# Substitutions in a minibinder against an ACB domain-containing protein

The target is a eukaryotic ACB domain-containing protein.

Target sequence: MSAQSESFQKAVEDSKKLTSKPGPTELLELYALYKVGTGEDFSKATAPGMFDMKGKAKYNAWKKVAEEDKLTPEAAQAKYVELVEKLKGTYGYDANKVPETVGA

Starting binder sequence: SLAEGGANESPEAKRLRKERILSVIFERFDELGRLINALQERLEKHPGSLNDELIKRIKKRALAAFFFLEGAFLVLLNSDDPNVVFKWIRQQ

Structure prediction before any mutation:
Amino acid sequence: MSAQSESFQKAVEDSKKLTSKPGPTELLELYALYKVGTGEDFSKATAPGMFDMKGKAKYNAWKKVAEEDKLTPEAAQAKYVELVEKLKGTYGYDANKVPETVGA
Amino acid sequence: SLAEGGANESPEAKRLRKERILSVIFERFDELGRLINALQERLEKHPGSLNDELIKRIKKRALAAFFFLEGAFLVLLNSDDPNVVFKWIRQQ
């Protein structure tokens, strides 16, 4: 991955400090934008197991952003920042919160 | 409510209700997937055990439930109207 913007790095940290958990669609979008934003190569992604529906959903979300939307890392970083700002408004944000793993 | 929303439901309220329904389906999905894998491992590690037929019947029913939920999840995921999933369920 080439350089990550400072706003993207901040958004990644902020996404761990939401006071309520976002829903599945929102978490999948964060995951996909993060994978593309960090420059991960979808062509090297491992296909998930048949009954691993969390893995299937993540794989398909990443594929959509990488291959259908064809976002550059820079565009994905910008969209990630925008999404996190929206989620802070919807789910609440506490700068003093101990970070949680989002999308795990 | 998770059930069908009223005619005056705002676009944001619809979106949040869709997310809540997807979350519920996803939890059941995850539970069933883990159960199916555990039952399969049990059959593979201890072939010919006294309970094989019971385990196979439970696995078959868990698979049916899994595919039913997969259908519901996909229908809801691909729609802007969360009520579509309840209509789909009633048709099954």
């Amino acid at each position: 991955m080439s350089a990550q913007s400072e706003s993207f790095q901040k958004a990644v940290e902020d996404s761990k400090k939401l006071t309520s958990k976002p829903g599945p669609t929102e978490l999948l979008e964060l995951y996909a934008l993060y994978k593309v934003g960090t420059g991960e190569d979808f062509s090297k992604a491992t296909a998930p197991g048949m009954f691993d529906m969390k893995g299937k959903a993540k794989y398909n979300a990443w594929k959509k952003v990488a291959e259908e939307d064809k976002l550059t890392p820079e565009a994905a970083q910008a969209k990630y920042v925008e999404l996190v700002e929206k989620l802070k408004g919807t789910y609440g944000y506490d700068a003093n919160k101990v970070p949680e793993t989002v999308g795990a | 409510s998770l059930a069908e929303g009223g005619a005056n439901e705002s676009p944001e309220a619809k979106r949040l209700r869709k997310e809540r329904i997807l979350s519920v389906i996803f939890e059941r999905f995850d539970e069933l997937g883990r159960l199916i894998n555990a039952l399969q491992e049990r059959l593979e590690k201890h072939p010919g055990s006294l309970n094989d037929e019971l385990i196979k019947r439970i696995k078959k029913r868990a698979l049916a439930a899994f595919f039913f939920l997969e259908g519901a999840f996909l229908v809801l995921l691909n729609s802007d109207d969360p009520n579509v999933v309840f209509k789909w369920i009633r048709q099954q």

All structures and outcomes described here are computed predictions, and none is an experimental measurement.

## Leucine 16 to tyrosine and leucine 22 to aspartate

Benchmarked against the starting design, this mutant ranks far lower for predicted binding. Binder Leu22 originally rests on target Pro24, while Leu16 only grazes target Thr90 and Tyr91. The mutant cannot be placed reliably. A charge against the nonpolar proline ring is a plausible cause, although the two substitutions are not separated.

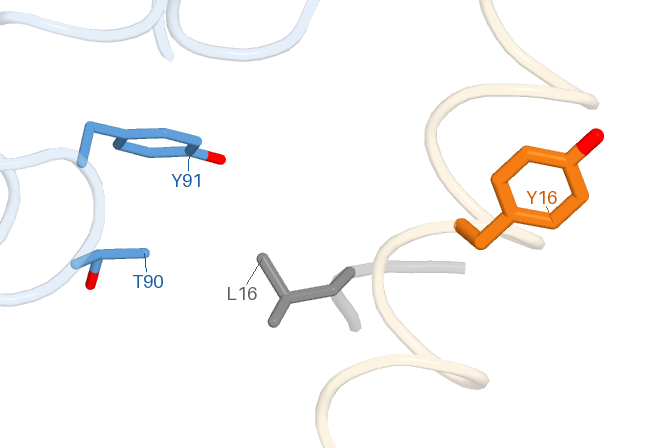
Leucine 16 (gray) to tyrosine (orange), overlaid on the earlier pose, with target Thr90 and Tyr91 (blue). Here and below, any dashes link polar atoms that lie close in one sampled model; the text counts only contacts that most of the models share.

## Lysine 18 to serine and glutamate 19 to arginine

These substitutions sharply reduce predicted binding. Binder Lys18 has no steady partner, but Glu19 lies against target Gly23 and Thr25 and hydrogen-bonds to the latter, including its backbone. No dependable pose emerges for the pair, perhaps because arginine cannot replace glutamate as a hydrogen-bond acceptor.

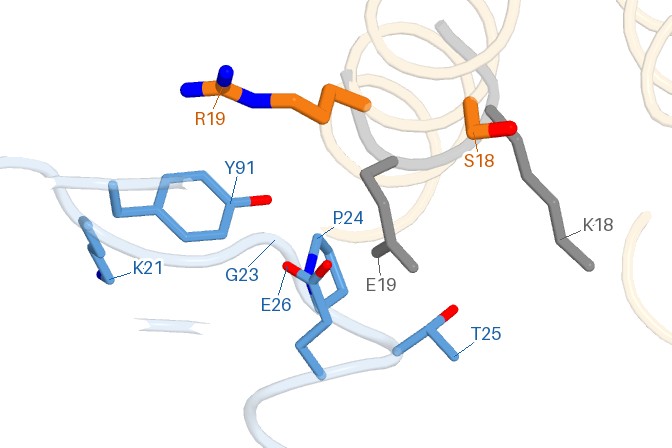
Lysine 18 to serine and glutamate 19 to arginine, overlaid on the earlier pose, with target Gly23, Thr25 and Glu26.

## Phenylalanine 26 to isoleucine

Once isoleucine is introduced, the binder is predicted to be neither tighter nor weaker. Binder Phe26 contacts target Met53, Lys54 and Ala57, whereas Ile26 meets target Pro24, and binder Phe73 picks up Ala57. Other contacts also shift, and gains appear to offset losses. The substitution is not kept.

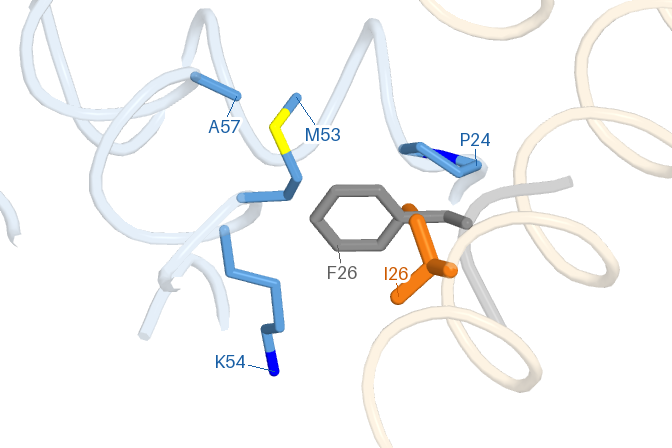
Phenylalanine 26 to isoleucine, with target Pro24, Met53, Lys54 and Ala57.

## Phenylalanine 26 to aspartate

Against the best design so far, still the starting sequence, the aspartate mutant ranks far lower for predicted binding. Its placement is uncertain. Since isoleucine is tolerated, the patch around target Met53 and Ala57 probably needs nonpolar bulk, which a short, charged side chain lacks.

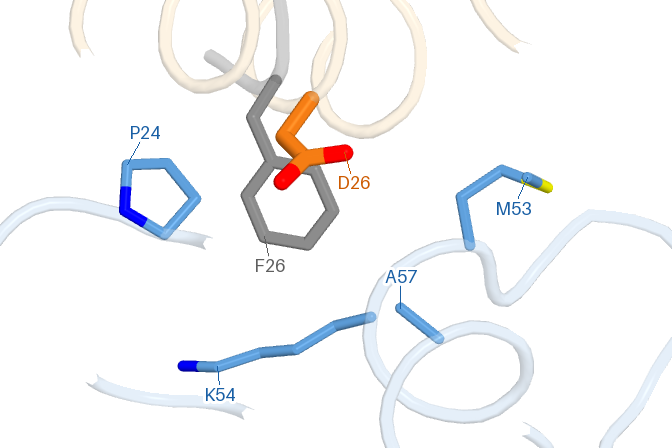
Phenylalanine 26 to aspartate, overlaid on the earlier pose, with target Met53, Lys54 and Ala57.

## Arginine 15 to tryptophan

The effect of tryptophan here is to reduce predicted binding. Binder Arg15 forms a salt bridge with target Glu26, which a neutral ring cannot reproduce. That loss is the likely cost, though the mutant's own contacts are unclear.

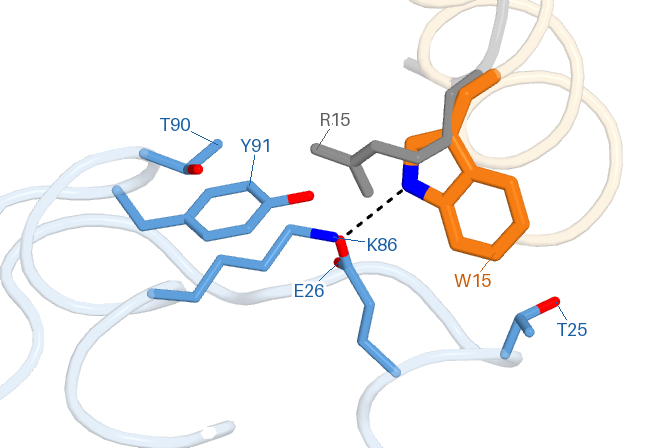
Arginine 15 to tryptophan, with target Thr25, Glu26 and Tyr91.

## Leucine 22 to histidine

With histidine in place, the design becomes a weaker binder in the model. No well-defined pose replaces the one in which binder Leu22 covers target Pro24. As with the earlier aspartate, a more polar side chain seems a poor partner for proline.

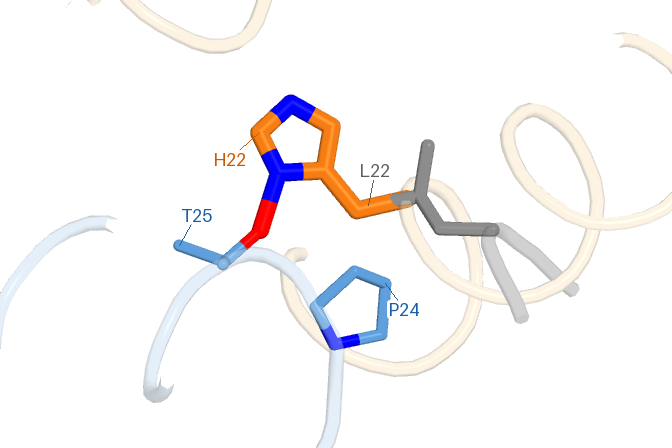
Leucine 22 to histidine, with target Pro24 and Thr25.

## Phenylalanine 26 to glutamine and asparagine 37 to isoleucine

Compared with the best design so far, this mutant ranks far lower for computed binding. It has no reliable pose. Binder Asn37 only brushes target Phe51, whereas Phe26 covers target Met53, Lys54 and Ala57. The result fits a nonpolar preference at position 26, but Ile37 may also contribute.

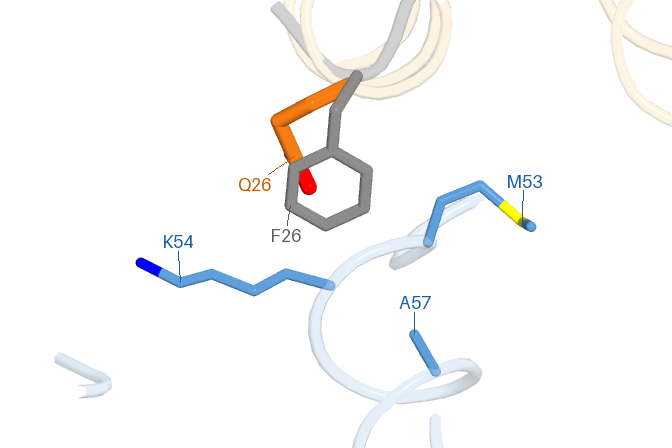
Phenylalanine 26 to glutamine, overlaid on the earlier pose, with target Met53, Lys54 and Ala57.

## Phenylalanine 66 to leucine

This substitution leaves predicted binding about as it was. Binder Phe66, on the second helix, lies against target Phe51 and Met53, while Leu66 makes no lasting contact. The ring therefore seems dispensable, but the starting design remains the best so far.

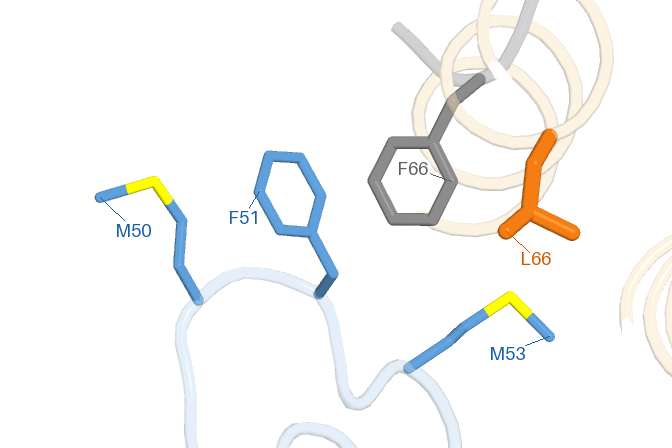
Phenylalanine 66 to leucine, with target Met50, Phe51 and Met53.

## Leucine 63 to glutamate

Once glutamate is introduced, the design is predicted to bind more tightly. Both the old and new binder side chains rest on target Phe51, so the contacts do not explain the gain. Glu63 is carried forward.

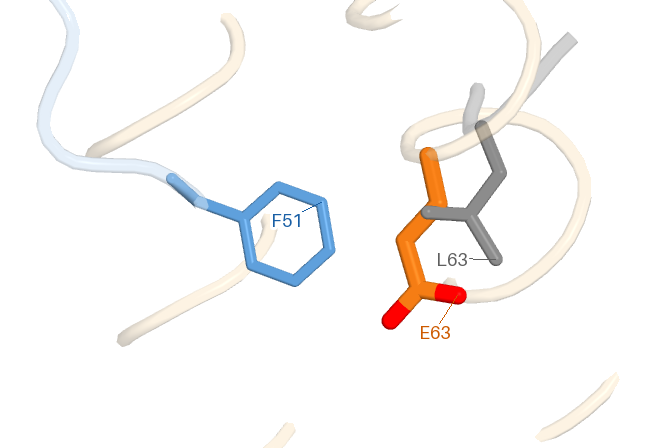
Leucine 63 to glutamate, with target Phe51.

## Serine 23 to tryptophan and phenylalanine 26 to tryptophan

Benchmarked against the Glu63 design, this mutant ranks far higher for predicted binding. Where binder Ser23 meets only target Pro24, Trp23 spreads over target Lys21 through Pro24 and Leu27, and hydrogen-bonds to the Pro22 backbone. Binder Trp26 retains target Lys54 and Ala57 and adds Leu28.

Elsewhere, binder Asp30 gains a salt bridge to target Lys54, and binder Leu74 and Leu77 reach target Met53 and Thr25, respectively. This mutant alone cannot apportion the credit, and both substitutions are carried forward.

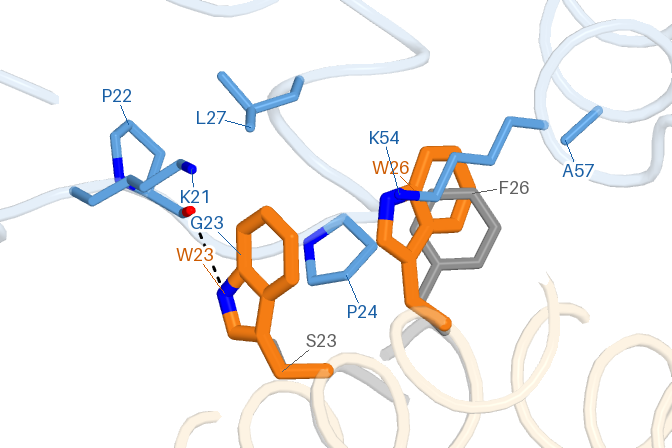
Serine 23 and phenylalanine 26 to tryptophan, with target Pro22, Pro24, Lys54 and Ala57.

## Tryptophan 23 to serine

Restoring serine boosts predicted binding, and the change is kept. Binder Ser23 only skims target Gly23 and Pro24, but binder Trp26 now reaches Pro24 and binder Glu19 meets target Glu26. This design differs from the Glu63 design only by Trp26, which thus accounts for the large gain, probably by covering more nonpolar surface. Despite its broad contacts, Trp23 may have hindered that fit.

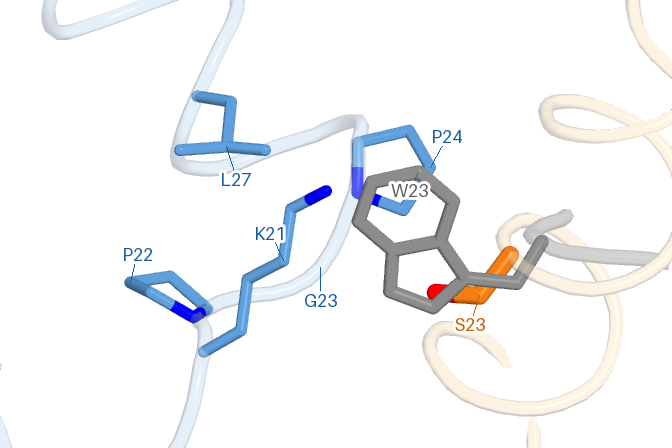
Tryptophan 23 to serine, with target Lys21 through Pro24 and Leu27.

## Aspartate 30 to glutamate

With glutamate at this position, the binder is expected to be weaker. Binder Asp30 sits against target Lys54 in a salt bridge, whereas Glu30 hardly touches it. The charge is unchanged, so the extra methylene probably misplaces the carboxylate.

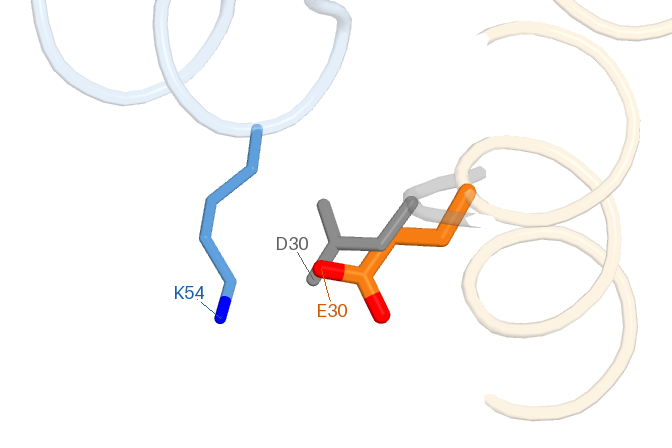
Aspartate 30 to glutamate, with target Lys54.

## Glutamate 31 to proline and phenylalanine 66 to isoleucine

Against the best design so far, this mutant ranks higher for predicted binding. Binder position 31 has no steady target contact before or after, and Ile66 keeps target Met53 while giving up Phe51. Binder Phe29, Phe67 and Phe73 gain target Lys54, Met53 and Leu28, respectively, as Phe73 and Leu74 leave Met53. This repacking may underlie the gain, but neither substitution is isolated. Both are carried forward, although proline usually strains a helix.

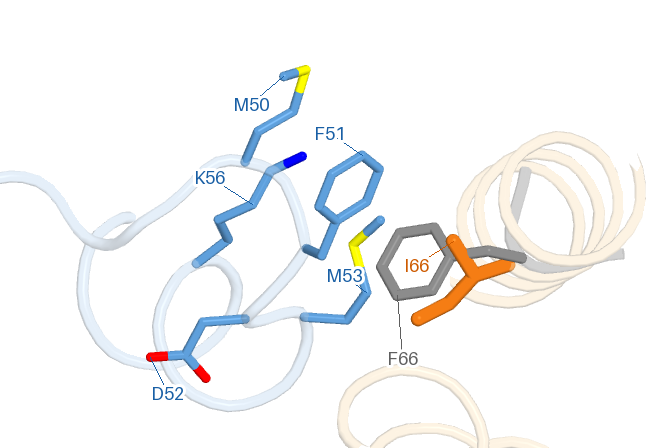
Phenylalanine 66 to isoleucine, with target Phe51, Met53 and Lys56.

## Glutamate 63 to tryptophan and phenylalanine 67 to aspartate

Together these substitutions greatly reduce modelled binding. Beforehand, binder Glu63 contacts target Phe51, and Phe67 nestles among target Met50, Phe51 and Met53. The mutant has no trustworthy pose. A charge in this greasy patch, crowding by tryptophan, or both could be responsible.

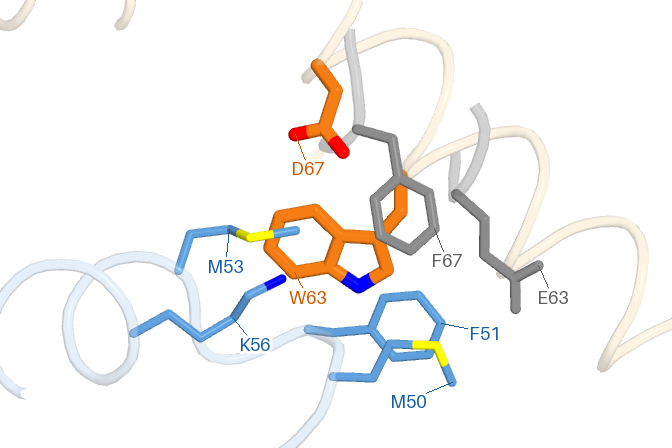
Glutamate 63 to tryptophan and phenylalanine 67 to aspartate, overlaid on the earlier pose, with target Met50, Phe51 and Met53.

## Glutamate 27 to glycine and phenylalanine 67 to tyrosine

Once both are introduced, predicted binding is neither tighter nor weaker. Binder Gly27 loses the salt bridge to target Lys21, and Tyr67 holds target Phe51 and Met53 but not Met50. Unless the effects cancel, the bridge is dispensable and tyrosine is tolerated. Neither substitution is kept.

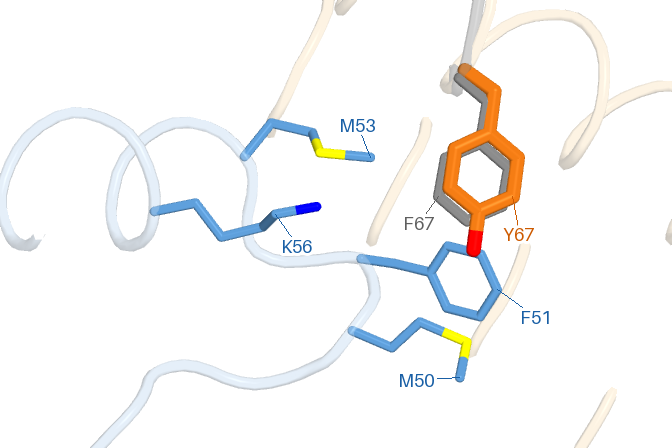
Phenylalanine 67 to tyrosine, with target Met50, Phe51 and Met53.

## Glutamate 63 to methionine

The methionine mutant ranks about equally with the best design so far for predicted binding. Binder Met63 still contacts target Phe51, while binder Arg15 comes near the like-charged target Lys86. Glutamate's earlier advantage over leucine may therefore reflect shape or flexibility more than charge. Glu63 stays.

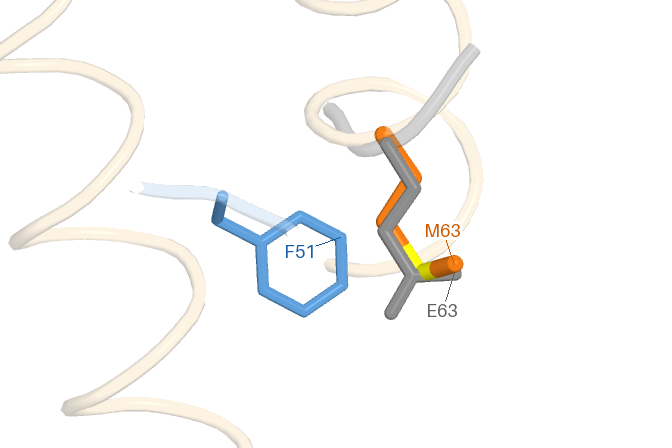
Glutamate 63 to methionine, with target Phe51.

## Phenylalanine 67 to tyrosine and glutamate 70 to leucine

The net effect of this pair is to reduce predicted binding. Binder Tyr67 contacts target Phe51 and Met53 and trades packing against Met50 for a hydrogen bond to its backbone. Binder Leu70 keeps target Met53 but loses the salt bridge to Lys56. Because tyrosine appeared tolerated earlier, the lost bridge is the likelier cause, though it is not tested alone.

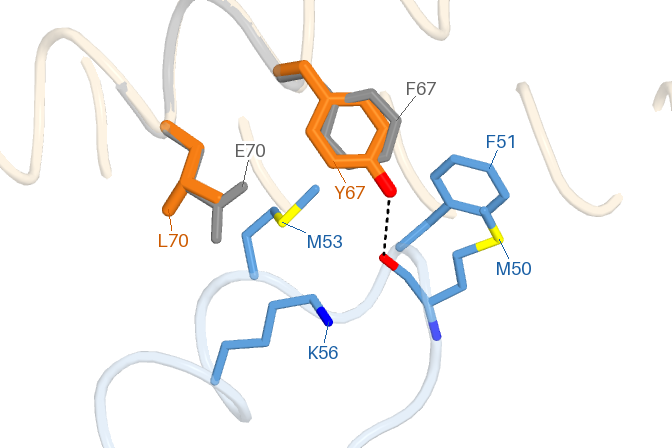
Phenylalanine 67 to tyrosine and glutamate 70 to leucine, with target Met50, Met53 and Lys56.

## Phenylalanine 29 to glutamate and phenylalanine 67 to tryptophan

With these substitutions, the design becomes a far weaker binder in the model. Binder Phe29 ordinarily lies on target Met53 and Lys54, and Phe67 also meets Met53. The mutant cannot be positioned with confidence. Glutamate may bring charge against the methionine, or tryptophan may be too large.

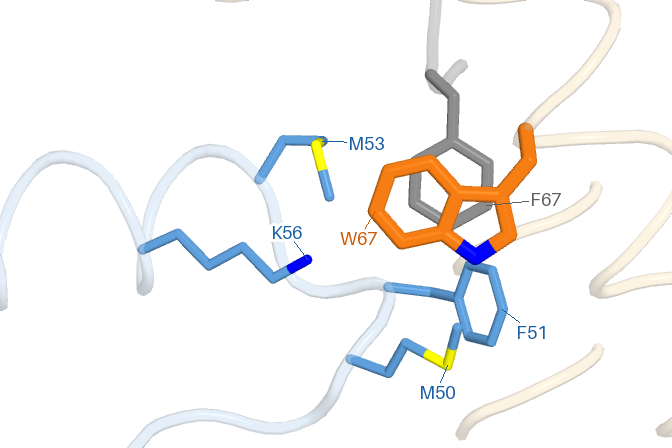
Phenylalanine 67 to tryptophan, with target Met50, Phe51 and Met53.

## The best design and what the predictions favor

The best design overall carries phenylalanine 26 to tryptophan, glutamate 31 to proline, leucine 63 to glutamate and phenylalanine 66 to isoleucine. It ranks far above the start for predicted binding, and its interface is modelled with confidence.

Final binder sequence: SLAEGGANESPEAKRLRKERILSVIWERFDPLGRLINALQERLEKHPGSLNDELIKRIKKRAEAAIFFLEGAFLVLLNSDDPNVVFKWIRQQ

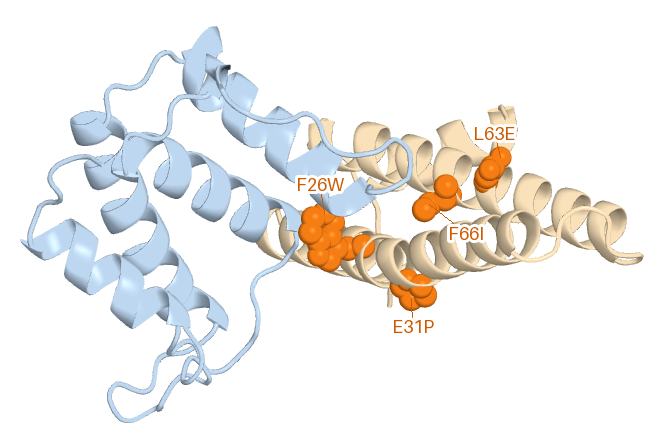
The final complex, with the target pale blue, the binder pale orange and side chains that differ from the start as orange spheres.

The predictions favor a nonpolar center. On the binder's first helix, Trp26 spans target Pro24, Leu28, Lys54 and Ala57, flanked by Leu22 on target Pro24 and Phe29 on target Met53 and Lys54. On the second, a phenylalanine-sized ring at 67 suits target Met50, Phe51 and Met53, while binder Phe73 and Leu77 cover target Leu28. Binder position 66 needs no ring, and 63 accepts glutamate or methionine.

Around this center, the models favor well-placed polar partners: binder Arg15 for target Glu26, Glu19 for target Thr25, the short Asp30 for target Lys54 and probably Glu70 for target Lys56. They disfavor polar replacements at binder positions 22 and 26, tryptophan at 23 beside Trp26 and, on the evidence of paired substitutions only, arginine at 19 and acids at 29 or 67.